# Side-chain choices in an antibody against intestinal fatty acid-binding protein

The starting design was an antibody Fv modelled against the strands, loops and a helical patch of intestinal fatty acid-binding protein.

Target sequence: MAFDGTWKVDRNENYEKFMEKMGINVVKRKLGAHDNLKLTITQEGNKFTVKESSNFRNIDVVFELGVDFAYSLADGTELTGTWTMEGNKLVGKFKRVDNGKELIAVREISGNELIQTYTYEGVEAKRIFKKE

Starting design: VH: EVQLVESGAEVKKPGSSVKVSCKASGDSFSKYAYSWVRQAPGQGLEWMGGISLEYDYTNYAQKFQGRVTITADESTSTAYMELSSLRSEDTAVYYCARIQKLKDKDGQLMLEMDVWGQGTTVTVSS VL: QSALTQPASVSGSLGQSVTISCTGSSSKIGVTRDKSWYQQHPGKAPNLMIYDTNRASGVSNRFSGSKSGNTASLTISGLQAEDEADYYCSSMQFFPTYVFGGGTKLTVL

In silico complex, binder last:
Amino acid sequence: MAFDGTWKVDRNENYEKFMEKMGINVVKRKLGAHDNLKLTITQEGNKFTVKESSNFRNIDVVFELGVDFAYSLADGTELTGTWTMEGNKLVGKFKRVDNGKELIAVREISGNELIQTYTYEGVEAKRIFKKE
Amino acid sequence: EVQLVESGAEVKKPGSSVKVSCKASGDSFSKYAYSWVRQAPGQGLEWMGGISLEYDYTNYAQKFQGRVTITADESTSTAYMELSSLRSEDTAVYYCARIQKLKDKDGQLMLEMDVWGQGTTVTVSS
Amino acid sequence: QSALTQPASVSGSLGQSVTISCTGSSSKIGVTRDKSWYQQHPGKAPNLMIYDTNRASGVSNRFSGSKSGNTASLTISGLQAEDEADYYCSSMQFFPTYVFGGGTKLTVL
Repeated sequence: MAFDGTWKVDRNENYEKFMEKMGINVVKRKLGAHDNLKLTITQEGNKFTVKESSNFRNIDVVFELGVDFAYSLADGTELTGTWTMEGNKLVGKFKRVDNGKELIAVREISGNELIQTYTYEGVEAKRIFKKE
Repeated sequence: EVQLVESGAEVKKPGSSVKVSCKASGDSFSKYAYSWVRQAPGQGLEWMGGISLEYDYTNYAQKFQGRVTITADESTSTAYMELSSLRSEDTAVYYCARIQKLKDKDGQLMLEMDVWGQGTTVTVSS
Repeated sequence: QSALTQPASVSGSLGQSVTISCTGSSSKIGVTRDKSWYQQHPGKAPNLMIYDTNRASGVSNRFSGSKSGNTASLTISGLQAEDEADYYCSSMQFFPTYVFGGGTKLTVL
């Protein structure tokens, strides 16, 4: 499947400003910017297993396309939402439990790169991963 | 090899504070993180908080937020835990532990409490 | 806040094997992948035995860790009297934050 593989973060774009807009404190923003995040993705039909590995936490996330689920960001922000496929993009539409504001995440493949784009309150950020 | 040596036992009155020290032997104190874990008599282990010297970052368990302060002095290679507004329920053994970067079978870095101090008994009684 | 559930006690006979389980909370949020095991003898500090499924330095190969889903297991083979101790599992939530299970007392018969 197109997203299958192990993807290691290579670079970030505007990620600290995104985290600042999310209300993440400066210390946690520094940790997040240098977390050496790795995603190991396996897709079976509509079911995704995403193993998140970083310097600061290791979690396994399982979701099904079109099915609501809950997710806790590394800083403790609780989200609820749903991943869907829109063309060849994996689009996550989430709301923060604490204030109801929308966070959009998009995953797409471009060559040997996985591009994860976040949008929150007018701020756009990217985390770009290379396949191992 | 690294050893952690904690300060001696303390007897305290309710409402007072206690400050426990944890001196690390060896080089590279500032490259590590340190946890404080307590154990009340006959009870299990309870994580209280920790400090990363590498990242200049401190975090506390919610239960202790507002009562615990964890600090470190790099010039003496010593970590400190101070607990204020003591109650009888705070009677426990207080451990410090070093958090070390270890590798699993797949080369993934993991952060584990690999070296522990001998423990400091704090008794809170009226 | 994640909880780790262990049995309060287990027992086994000299020379046999025993397995201690540690189960994280089941949720849609995700599952902390890596659990670690500590041994504590009475009056002593805890000692790191297993991190994820790997033995810590100097730990006998009689101790092994495994995992399945949200459950980690510590297996002690060839039980010896000195294995009688309390055993704690732990997980790192977000560095440097840890949580411990309630502990399991192992009795060697």

Numbering is sequential along each chain and follows no antibody scheme. All structures were computer models, and all binding effects were predicted from them rather than measured.

In CDR-H2, heavy-chain Y55 lay against target L31 and F56, and heavy-chain Y57 against target V27, K28 and L31. CDR-L1 ran beside the target strand carrying N58, I59 and D60, while light-chain F94 and F95 of CDR-L3 met target F56. Each variant was made from the running best, initially this design, and compared with it.

## 1. Heavy-chain D56L/L111F and light-chain R33E

Heavy-chain D56 and L111 only grazed target V27 and N55, respectively. Light-chain R33, although close to the positive target K51, formed a salt bridge with target D60 and hydrogen bonds with E52, S53, N58 and I59.

The variant was predicted to bind worse and was set aside. The pose shifted, light-chain E33 merely rested against target I59, and both new heavy-chain residues stayed peripheral. Reversing a charge paired with D60 was a plausible cause, but the substitutions were not tested separately.

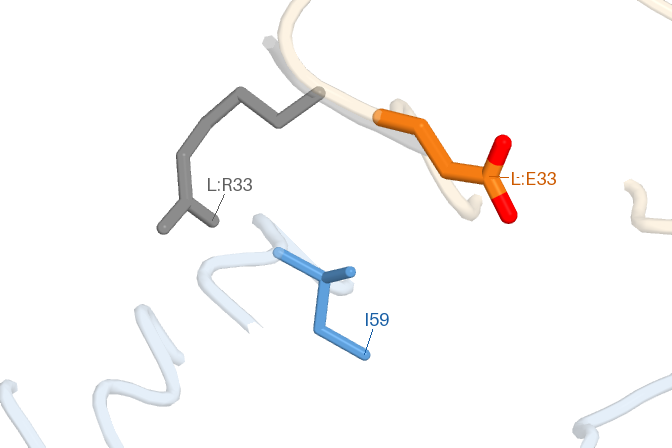
Light-chain R33E near target I59, with the old binder laid onto the new pose, the old side chain gray, the new one orange and the target blue. The close-ups each come from a single predicted structure, whose polar contacts are dashed; the text counts only contacts that most of the models share.

## 2. Light-chain D34H

Light-chain D34, in CDR-L1, touched and hydrogen-bonded to target N58. The predicted effect of histidine was positive, and this variant became the running best.

The new ring lay against target K51, N58 and I59 and hydrogen-bonded to D60. The pose shifted, giving heavy-chain D104 and D106 salt bridges to target K51 and light-chain G30 a backbone bond to target V62, at the cost of some earlier contacts. Removing a negative charge near target D60 may have favored this arrangement.

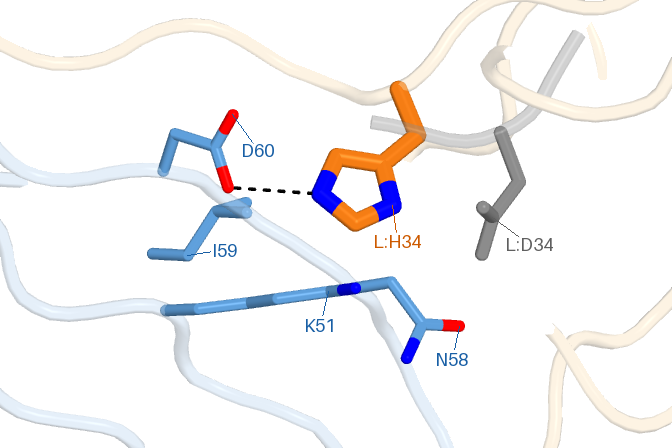
Light-chain D34H with target K51, N58, I59 and D60.

## 3. Heavy-chain L109F

Heavy-chain L109, in CDR-H3, made only glancing contact with target S53 and N58. Phenylalanine left predicted binding about the same and was not kept. It hydrogen-bonded to both residues through its backbone, so the larger ring apparently found nothing useful to cover.

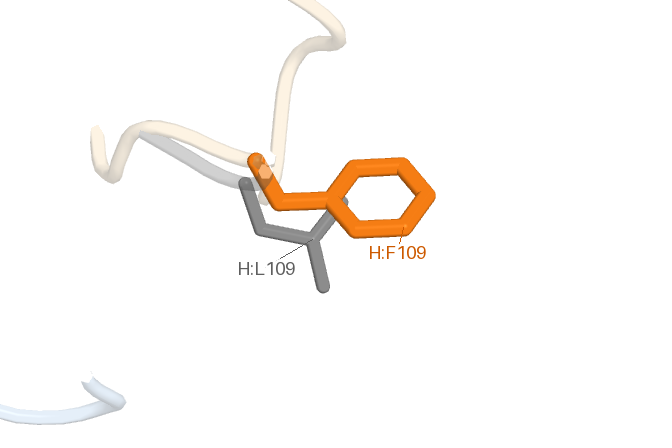
Heavy-chain L109F, with no target residue near enough to draw.

## 4. Light-chain M92R

Light-chain M92, in CDR-L3, rested against target R57. The predicted effect of arginine was neutral, and methionine stayed.

Arginine preserved that contact and added hydrogen bonds to target N58 and the backbone of F56. The cost of taking a charged group out of water, close to another arginine, may have offset those bonds.

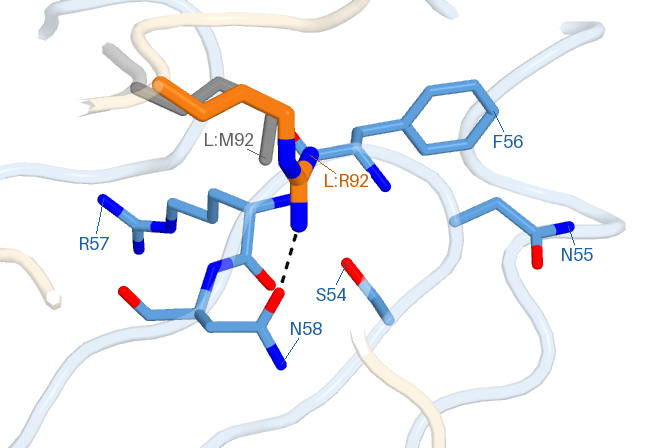
Light-chain M92R beside target S54, N55, F56, R57 and N58.

## 5. Heavy-chain L109P

Proline replaced the heavy-chain leucine that skimmed target S53 and N58. The variant was predicted to bind about as well as the running best, which remained in place. The proline backbone hydrogen-bonded to target N58, suggesting that the loop could accommodate a rigid residue here.

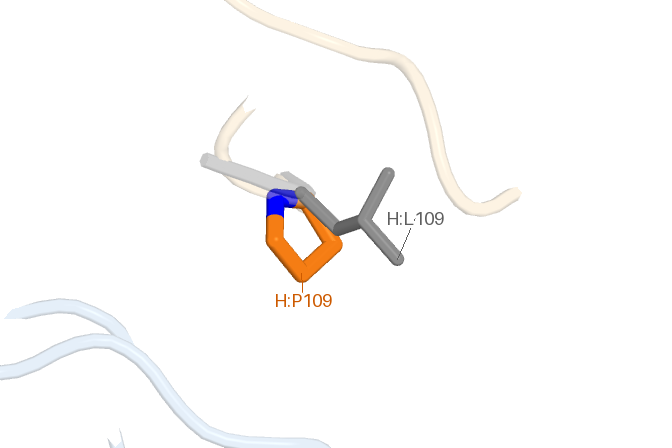
Heavy-chain L109P, with no target residue within drawing range.

## 6. Light-chain F95M

Light-chain F95 lay against target F56, and their backbones shared a hydrogen bond. With methionine, the design was predicted to bind far worse, so phenylalanine was retained.

No reliable pose emerged, leaving the new contacts unknown. Methionine is hydrophobic but flexible, and it probably could not replace the flat aromatic surface presented to target F56.

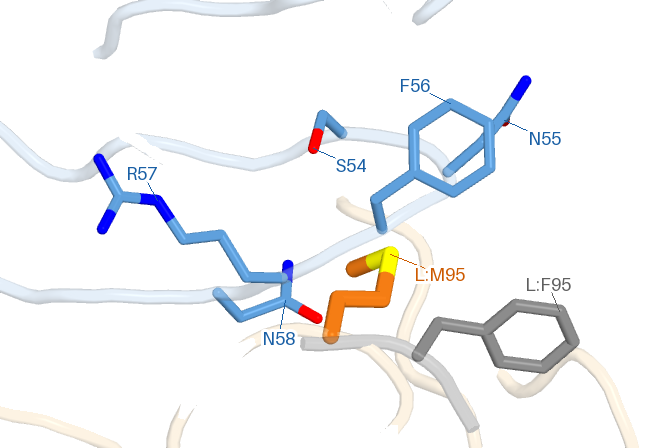
Light-chain F95M laid onto the earlier design's pose, with target S54 through N58.

## 7. Light-chain I29V

In the running best, light-chain I29 shared a backbone hydrogen bond with target A70. Shortening it to valine made little predicted difference, and the substitution was dropped. Valine only brushed target F69 and A70, which suggested that neither that bond nor the extra carbon contributed much.

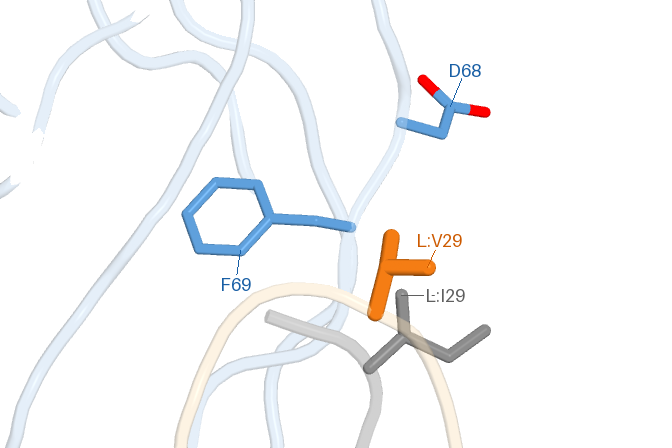
Light-chain I29V near target D68 and F69.

## 8. Heavy-chain Q108H

Heavy-chain Q108, in CDR-H3, sat against target K38 and S53. The predicted effect of histidine was large and positive, and it was carried forward.

The ring contacted target K38, L39, T40, K51 and S53, with hydrogen bonds to T40 and S53. The backbone of neighboring heavy-chain G107 also gained a bond to target K38. Histidine is flat, polar and less flexible than glutamine, which likely let it cover these strands while pairing with their hydroxyl groups.

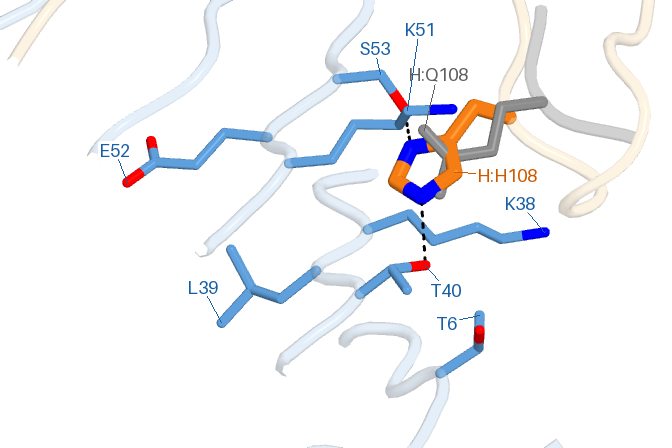
Heavy-chain Q108H among target T6, K38, L39, T40, K51, E52 and S53.

## 9. Heavy-chain Y55V/D104N and light-chain T32P

Heavy-chain Y55 touched target L31, N55 and F56 and hydrogen-bonded to N55. Heavy-chain D104 formed a salt bridge with target K51, and light-chain T32 paired backbones with target D60.

The predicted effect was strongly negative, and the variant was discarded. It could not be placed on the target with confidence. Valine removed an aromatic ring, asparagine a charge and proline a backbone hydrogen-bond donor, and any of these losses could have mattered.

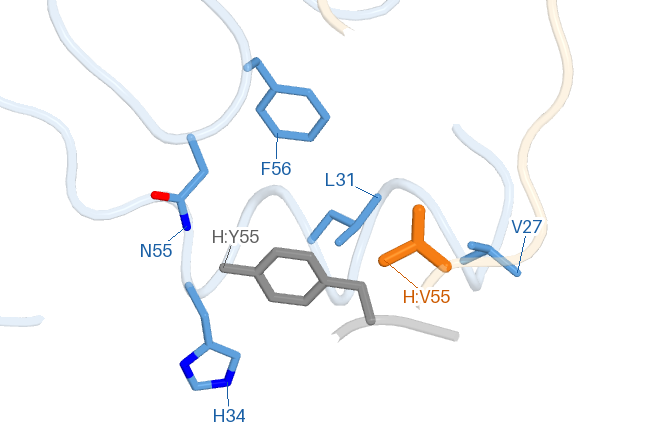
Heavy-chain Y55V with target V27, L31, H34, N55 and F56.

## 10. Heavy-chain L109V

Heavy-chain L109 now lay at the fringe of target S54 as well as S53 and N58. Predicted binding hardly moved with valine, so leucine stayed. Like phenylalanine and proline, valine bonded to target N58 through its backbone, implying that side-chain identity mattered little.

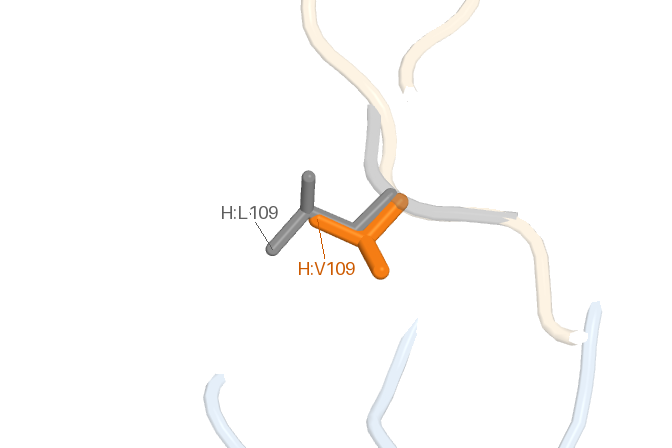
Heavy-chain L109V, with no target residue close enough to appear.

## 11. Heavy-chain Y57E

Heavy-chain Y57 leaned on V27 in the target's helical patch. Glutamate was predicted to bind about equally well and was not adopted.

It scarcely reached target L31. Elsewhere, light-chain K28 gained contact with target A70 and Y71, light-chain V31 lost contact with that tyrosine, and light-chain D52 formed a salt bridge with target K51. Either the gains compensated or the original ring had contributed little.

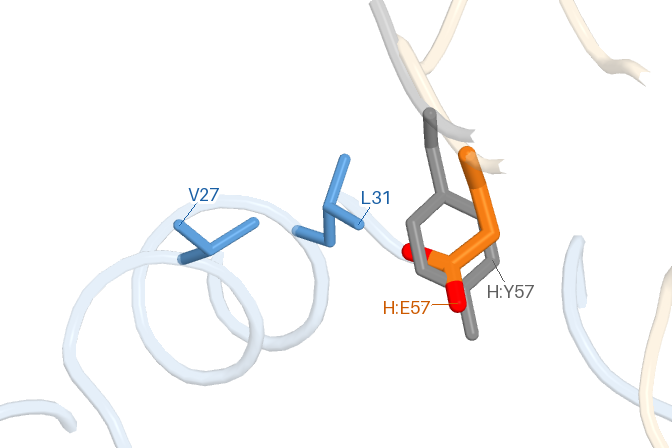
Heavy-chain Y57E near target V27 and L31.

## 12. Light-chain H34N

Light-chain H34 contacted target K51, N58 and I59, paired backbones with N58 and hydrogen-bonded to D60. Asparagine had no clear predicted effect, and histidine remained.

Only packing against target N58 survived, so histidine's additional contacts seemed dispensable. This supported the idea that D34H had helped mainly by removing the negative charge.

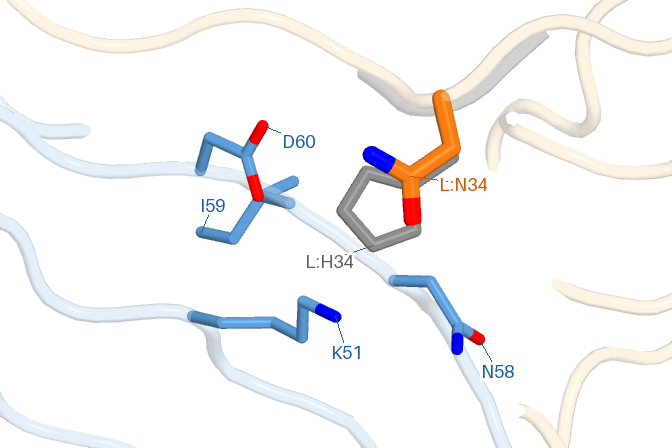
Light-chain H34N with target K51, N58, I59 and D60.

## 13. Heavy-chain L109Y and light-chain R33Y/M92R

Heavy-chain L109 still grazed target S53, S54 and N58. Light-chain R33 no longer made its starting contacts and sat near the like-charged target R57, which light-chain M92 also touched.

The combination was predicted to bind better and became the running best. Light-chain Y33 hydrogen-bonded to target R57 and lay against R57 and I59. Light-chain R92 contacted target F56 and R57 and bonded to N58 and the backbones of S54, N55 and F56. Heavy-chain Y109 made a backbone bond to target N58.

Relief of repulsion at light-chain position 33 was a reasonable explanation, since M92R and other replacements of heavy-chain L109 had been neutral earlier. However, R33Y was never tested alone, and the substitutions may have cooperated.

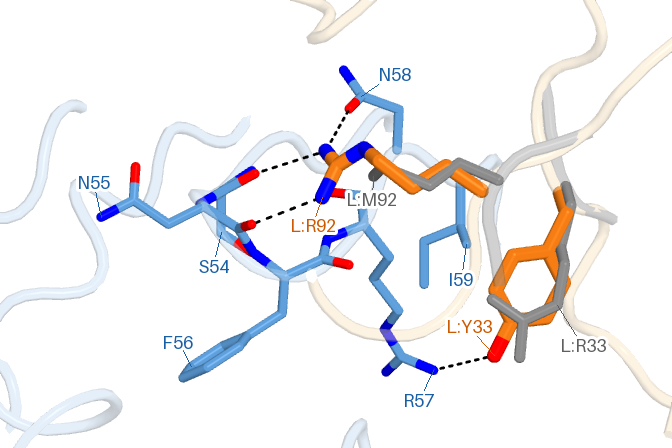
Light-chain R33Y/M92R beside target S54 through I59.

## 14. Heavy-chain Y57W

Heavy-chain Y57 now touched both target V27 and L31. The predicted effect of tryptophan was negligible, so tyrosine was kept. The larger ring contacted only L31. Since glutamate had also been tolerated, this position appeared to demand no particular chemistry.

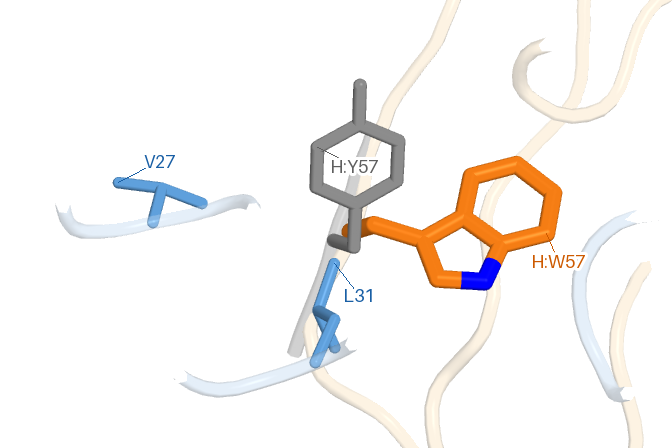
Heavy-chain Y57W near target V27 and L31.

## 15. Light-chain H34P

Light-chain H34 still lay against target K51, N58 and I59, with hydrogen bonds to N58 and D60. The proline variant was predicted to bind worse and went no further.

Proline touched target N58 and I59 without those bonds. Light-chain Y33 also lost its hold on target R57, light-chain R92 lost its bond to target S54, and light-chain D52 approached the like-charged target D60. Asparagine had given up histidine's bonds without penalty, so proline's constraint on the loop and its neighbors was the likelier cause.

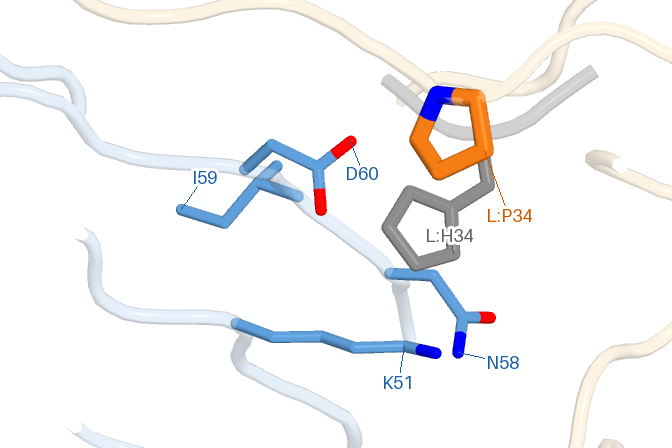
Light-chain H34P with target K51, N58, I59 and D60.

## 16. Light-chain G30V

Light-chain G30 formed backbone hydrogen bonds with target V62 and A70. Valine had a negative predicted effect, and glycine was retained.

Valine kept the bond to target V62 and touched F69, but lost the bond to A70. Glycine's small size and backbone freedom probably let it reach both strands in a way that a branched residue could not.

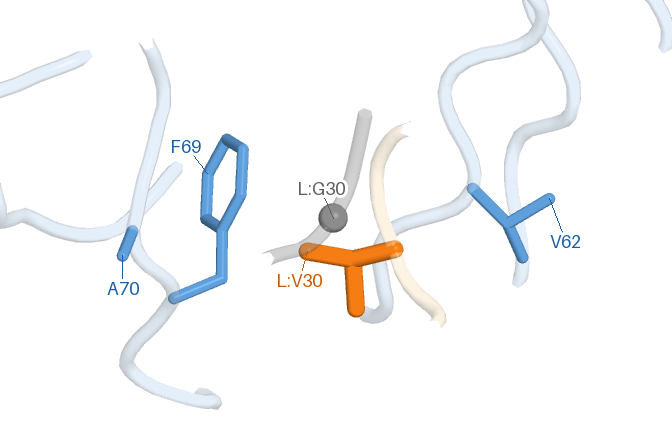
Light-chain G30V with target V62, F69 and A70.

## The final design and what the predictions favored

The overall best was variant 13, which was predicted to bind far better than the start. It carried heavy-chain Q108H/L109Y and light-chain R33Y/D34H/M92R.

Final design: VH: EVQLVESGAEVKKPGSSVKVSCKASGDSFSKYAYSWVRQAPGQGLEWMGGISLEYDYTNYAQKFQGRVTITADESTSTAYMELSSLRSEDTAVYYCARIQKLKDKDGHYMLEMDVWGQGTTVTVSS VL: QSALTQPASVSGSLGQSVTISCTGSSSKIGVTYHKSWYQQHPGKAPNLMIYDTNRASGVSNRFSGSKSGNTASLTISGLQAEDEADYYCSSRQFFPTYVFGGGTKLTVL

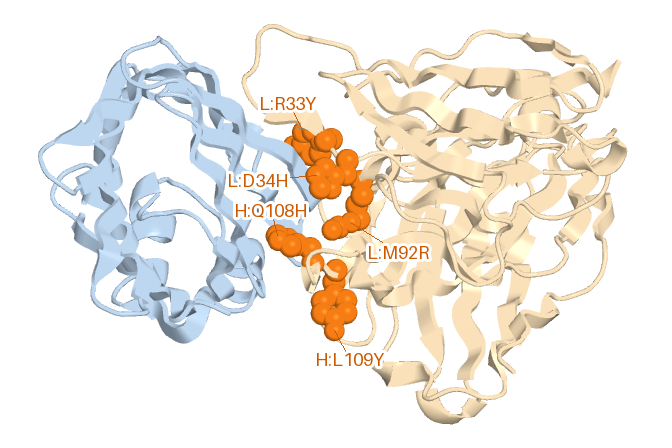
The final complex, with the target pale blue, the binder pale orange and side chains that differ from the start as orange spheres.

On the heavy chain, the predictions favored histidine at 108, a polar ring against target K38, T40 and S53. Heavy-chain D104 and D106 paired with target K51, and heavy-chain Y55 met target L31 and N55, although their individual contributions were not isolated. Heavy-chain positions 57 and 109 tolerated varied side chains.

On the light chain, the predictions favored aromatic F95 against target F56, glycine at 30, and histidine or asparagine at 34 beside target N58 and D60. Light-chain Y33 and R92 suited the surface around target R57 as part of a combination. The changes to avoid were aspartate or proline at light-chain 34, a branched residue at 30 and loss of the ring at 95. With less certainty, the predictions also argued against glutamate at light-chain 33 and proline at 32, where CDR-L1 followed the target's strand.